The target was a SIP domain-containing protein from Citricoccus, possibly a single domain of it, and the starting design was a nanobody.

Target: MSGASHFLFVGDHRDVELIARILATLPDTSYGQVFIEVPSDQCIVPIAAPQGMTVHWLLNSPQDAPAAPGDRALQALNAWAVEWMADHLTGHDLPYLMWVGCHGNLGVSERCRDLSAVNGELHLHHPHFH

Starting nanobody: QVQLVESGGGSVQPGGSLRLSCVVSGYTSSVHGVGWFRQVPGKGLEWVSGIIIRFGVSYYADSVKGRFTISQDNAKNTVYLQMNSLKPEDTAMYYCAADLYFGPDDDEDYYWGKGTQVTVSS

Residues were numbered sequentially along each chain, without an antibody numbering scheme. All structures were computed rather than measured, so every effect on binding is a prediction.

The binder's CDR2 lay against a largely hydrophobic patch that included the target's helical Leu18, Arg21 and Ile22. CDR1, CDR3 and framework residues Phe37 and Trp47 met the target's histidine-rich tail, from Leu122 to His130. Each candidate was compared with the template, the best design up to that point.

## Candidate 1: S58G

Binder Ser58, in CDR2, hydrogen-bonded through its backbone to target Arg21. Replacing it with glycine gave a predicted gain. The backbone bond survived, while binder Ile52 picked up target Trp99 and His125, and binder Phe55 reached target Phe7. Glycine's flexibility may have let the loop settle more closely. This candidate became the template.

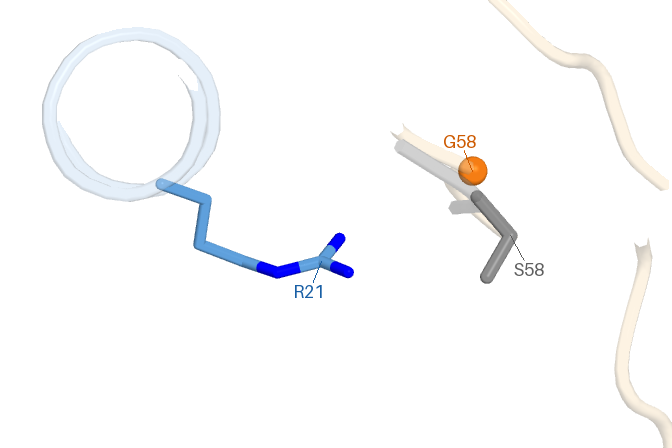
S58G beside target Arg21, with the old side chain gray, the new one orange and target residues blue. Here and below, any dashes link polar atoms that lie close in one sampled model; the text follows the consensus of the predictions, so the two can differ.

## Candidate 2: G35D

Binder Gly35, in CDR1, only grazed target Phe129. With aspartate there, computed binding was essentially unchanged. Asp35 found no lasting partner, and binder Asp99 and Tyr110 lost contacts with the target's tail, evidently at little cost. The template was kept.

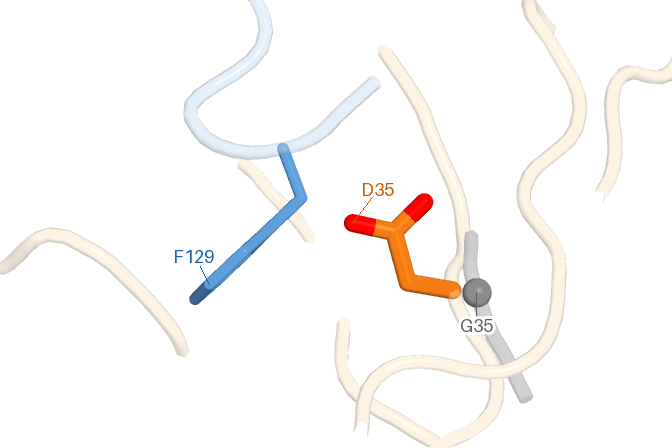
G35D near target Phe129.

## Candidate 3: D99T

In the template, CDR3's Asp99 hydrogen-bonded to target His125 and rested against Phe129. Threonine produced a large predicted loss, and the complex could not be placed reliably. A neutral, branched side chain was probably a poor substitute for a carboxylate among the target's histidines.

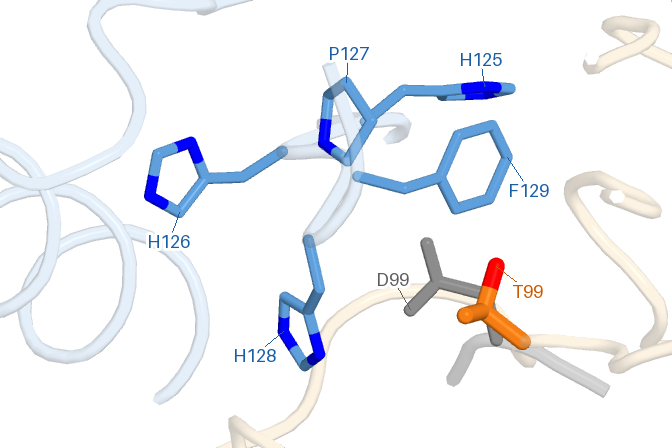
D99T beside target His125 through Phe129.

## Candidate 4: F55V+V57L

Both positions lay in CDR2: Phe55 contacted target Phe7, Phe9, Ile22 and Leu26, and Val57 contacted target Leu18, Arg21 and Ile22. The modelled interaction became much weaker, with no dependable binding geometry. Losing the aromatic ring may have left a hydrophobic pocket underfilled, but this pair could not separate the two effects.

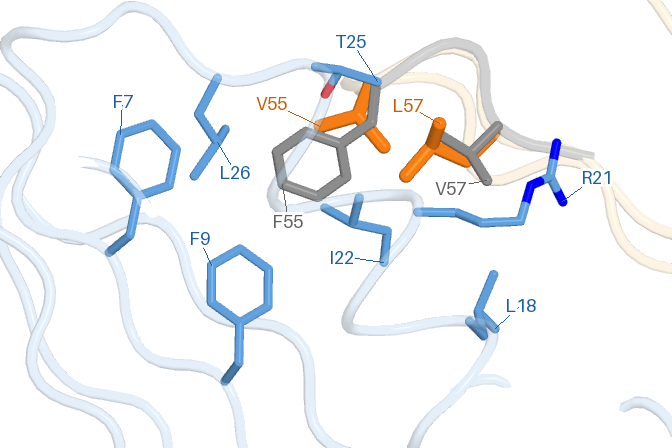
F55V+V57L overlaid on the template's pose, with target Phe7, Phe9, Leu18, Arg21, Ile22 and Leu26.

## Candidate 5: G33L+V57P

Gly33 in CDR1 brushed target His125, while binder Val57 sat on the target helix. Together, the substitutions were predicted to impair binding severely, and the pose became uncertain. Leucine could have crowded the tail, proline could have distorted CDR2, or both.

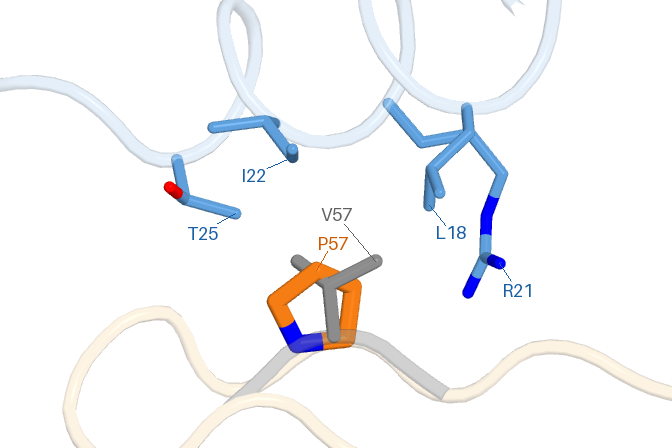
V57P overlaid on the template's pose, with target Leu18, Arg21, Ile22 and Thr25.

## Candidate 6: D99G

This substitution removed the binder side chain that engaged target His125 and Phe129. Computed binding fell sharply. Gly99 held no consistent contact, and binder Phe55 lost target Phe9. Alongside the threonine result, this suggested that the acidic group helped hold the tail in place.

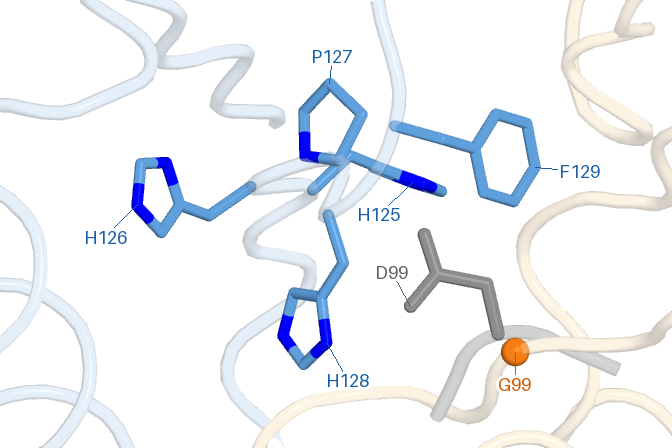
D99G beside target His125 through Phe129.

## Candidate 7: F55Q+Y59K

Binder Phe55 occupied the pocket around target Phe7 and Ile22, and Tyr59, also in CDR2, leaned on target Leu18. The result was a large predicted loss, without a trustworthy pose. Both substitutions put polar groups where aromatic rings had covered nonpolar surface, so either could have been responsible.

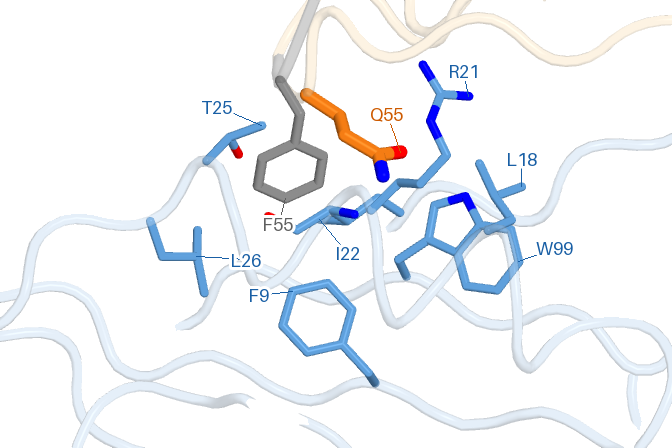
F55Q overlaid on the template's pose, with target Phe9, Leu18, Ile22, Leu26 and Trp99.

## Candidate 8: V57G+F102Y

Binder Val57 covered part of the target helix, whereas Phe102 in CDR3 only skimmed target Arg113 and His128. Computed binding went down steeply, and no reliable arrangement emerged. Stripping away valine's packing seemed the likelier cause, although the added tyrosine hydroxyl was not tested alone.

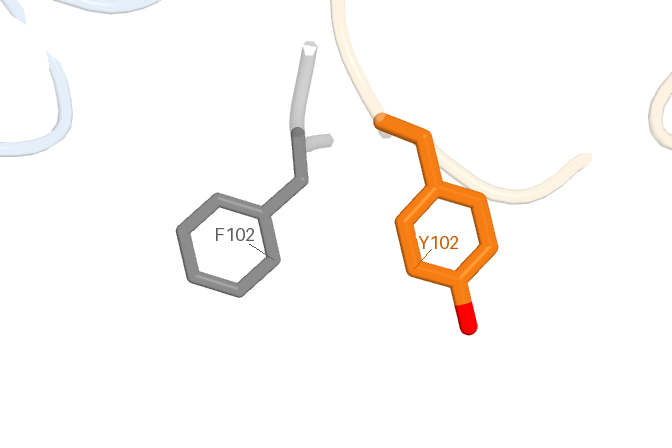
F102Y, with no target residue close enough to be drawn.

## Candidate 9: H32A

His32 in CDR1 lay against target His125. With alanine, the modelled interaction got stronger. Ala32 kept that contact, binder Tyr101 also reached His125, and binder Tyr59 gained a hydrogen bond to the backbone of target Phe129. The smaller side chain may have given the tail room to fit. H32A joined S58G in the template.

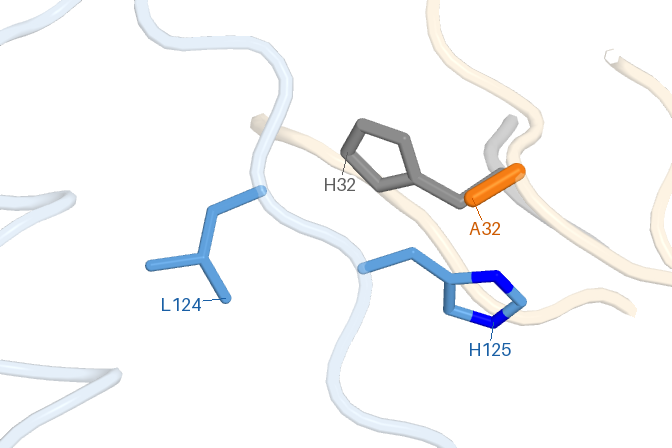
H32A beside target Leu124 and His125.

## Candidate 10: V57W

Binder Val57 now touched target Arg21 and Ile22. Tryptophan was predicted to impair binding greatly and left the docking unresolved. Its indole was probably too bulky for a position so close to the helix.

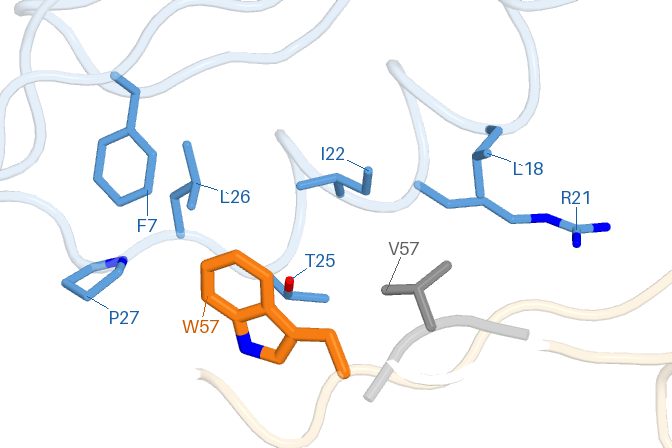
V57W near target Leu18, Arg21, Ile22, Thr25 and Leu26.

## Candidate 11: V57L

Leucine replaced the same binder valine over target Arg21 and Ile22, this time as a lone substitution. Computed binding went down. Leu57 kept those partners and added target Thr25, and binder Phe102 reached target Leu122, but binder Tyr59 lost its bond to the Phe129 backbone. Even modest extra bulk may have shifted the fit. This loss was milder than that of F55V+V57L, implicating F55V there, although the templates differed.

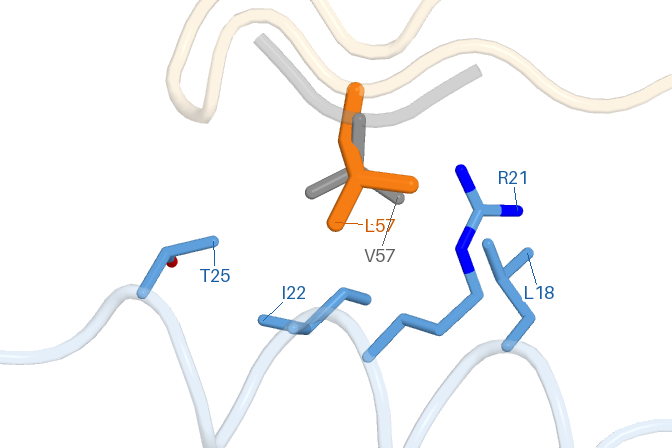
V57L beside target Leu18, Arg21, Ile22 and Thr25.

## Candidate 12: A32G

Binder Ala32 rested its methyl group on target His125. Removing it brought a predicted loss. Gly32 hardly reached His125, and although binder Val57 gained target Leu18, binder Phe55, Tyr59 and Asp99 all lost contacts. Alanine apparently offered useful packing without histidine's bulk.

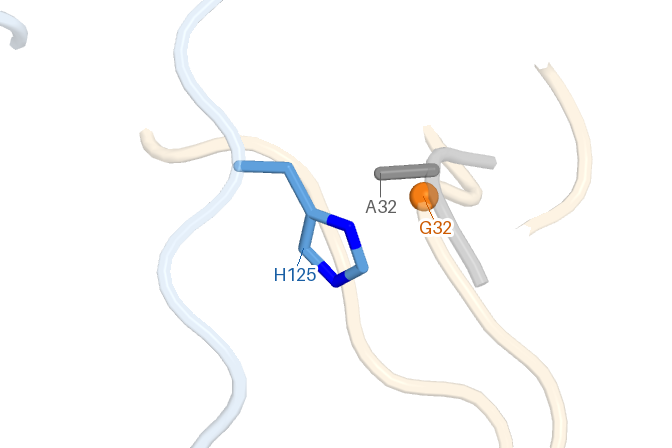
A32G near target His125.

## Candidate 13: G33T

Binder Gly33 made only glancing contact with target His125 and Phe129. Threonine made the modelled interaction far weaker, even though it hydrogen-bonded to His125 and packed against Phe129. Binder Ile52 lost target Trp99 and His125, and binder Tyr59 lost its bond to the Phe129 backbone. A side chain here probably wedged the surfaces apart, which would also fit the earlier candidate containing G33L.

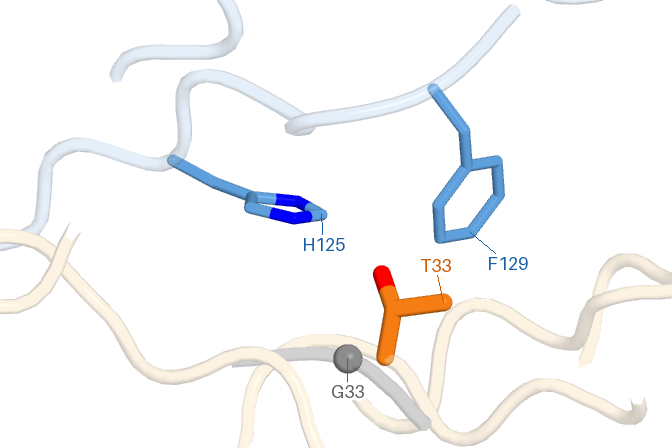
G33T beside target His125 and Phe129.

## Candidate 14: F55T

Binder Phe55 nestled among target Phe7, Phe9, Ile22, Leu26 and Leu97. Threonine alone caused a large predicted loss, leaving no credible pose. Like valine and glutamine in the earlier pairs, it presumably could not fill this hydrophobic pocket as the ring did.

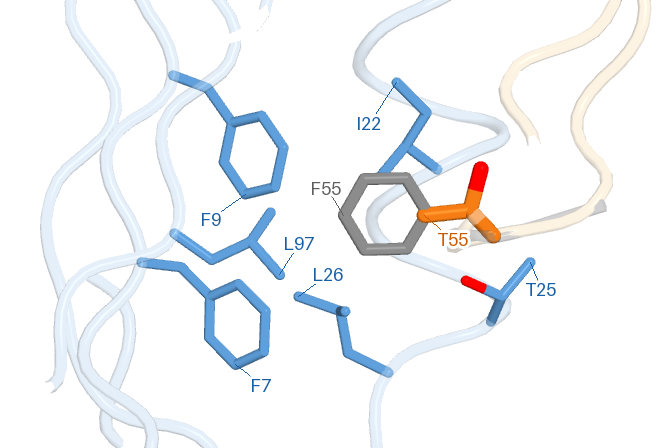
F55T overlaid on the template's pose, with target Phe7, Phe9, Ile22, Leu26 and Leu97.

## Candidate 15: R54Y+D99E

Arg54 in CDR2 lay on target Met1 and Leu97. Binder Asp99, in this template, hydrogen-bonded to the side chain and backbone of target His128 and touched Phe129. The pair was predicted to improve binding.

Tyr54 kept arginine's partners and added target Phe7, while Glu99 retained the His128 backbone bond and packed on target Pro127. Binder Tyr101 gained target Leu97 and binder Phe102 gained target Leu122 and His123, though Tyr59 lost its bond to the tail. Tyrosine plausibly suited the nonpolar surface, and glutamate preserved the acidic group, but neither could be credited separately. Both entered the template.

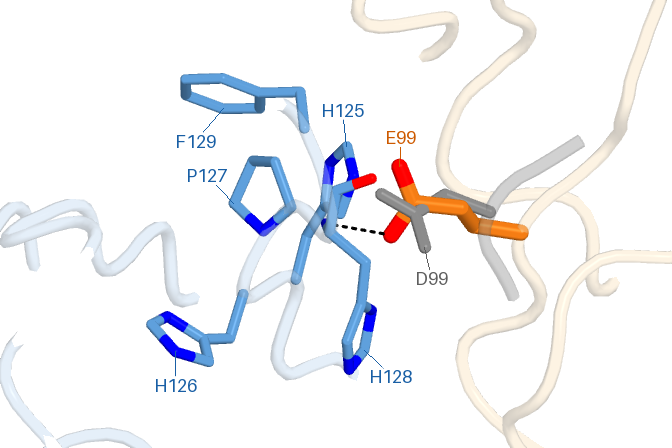
D99E beside target His125 through Phe129.

## Candidate 16: Y101L

Tyr101 in CDR3 spanned target Met1, Leu97, His123, Leu124 and His125. With leucine, computed binding went down. Leu101 retained only the histidines; binder Tyr54 traded target Phe7 for His123, which binder Phe102 lost. Leucine probably lacked the reach to bridge the tail and the neighboring hydrophobic surface. The template was kept.

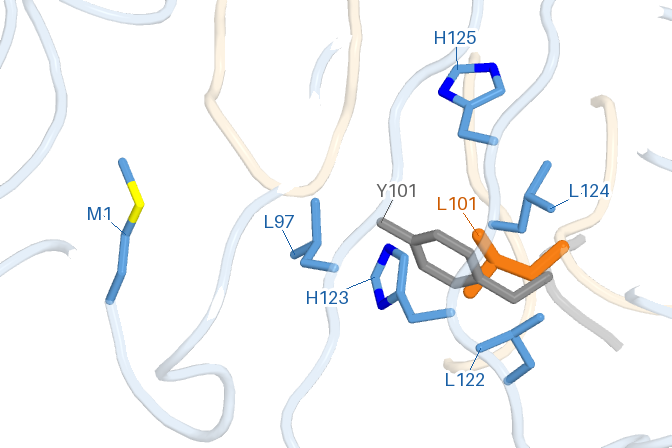
Y101L near target Met1, Leu97 and Leu122 through His125.

## The resulting design

Candidate 15 was the best overall, carrying H32A+R54Y+S58G+D99E. It showed a large predicted gain over the starting design, with a confidently modelled interface.

Final nanobody: QVQLVESGGGSVQPGGSLRLSCVVSGYTSSVAGVGWFRQVPGKGLEWVSGIIIYFGVGYYADSVKGRFTISQDNAKNTVYLQMNSLKPEDTAMYYCAAELYFGPDDDEDYYWGKGTQVTVSS

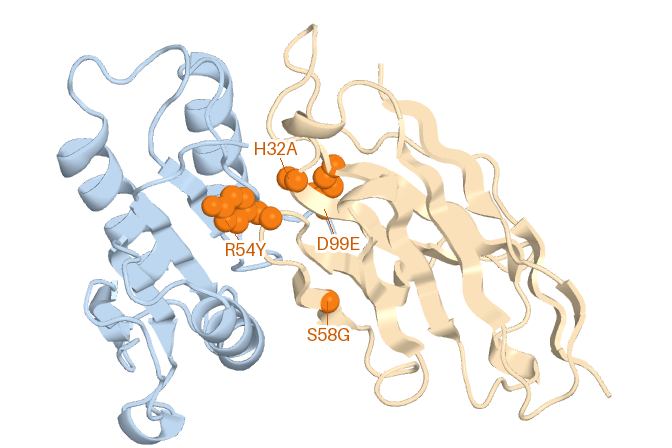
The final complex, with the target pale blue, the binder pale orange and side chains that differ from the start as orange spheres.

## What the predictions favored

On the target's hydrophobic patch, the predictions favored a binder with aromatic Phe55 in the pocket, compact Val57 against the helix and Gly58 offering its backbone to target Arg21. Binder Ile52, Tyr54 and Tyr59 supplied the surrounding packing, with Tyr54 tested only alongside Glu99.

Along the target's tail, they favored small Ala32, no side chain at binder position 33, an acidic residue at 99 and a broad tyrosine ring at 101. Binder Trp47, Phe102 and Tyr110 also touched the tail, but were never varied alone.

They disfavored small or polar residues at 55, extra bulk at 33 or 57, glycine at 32, leucine at 101 and removal of the acid at 99. New local contacts did not ensure a predicted gain when others were lost elsewhere in the interface.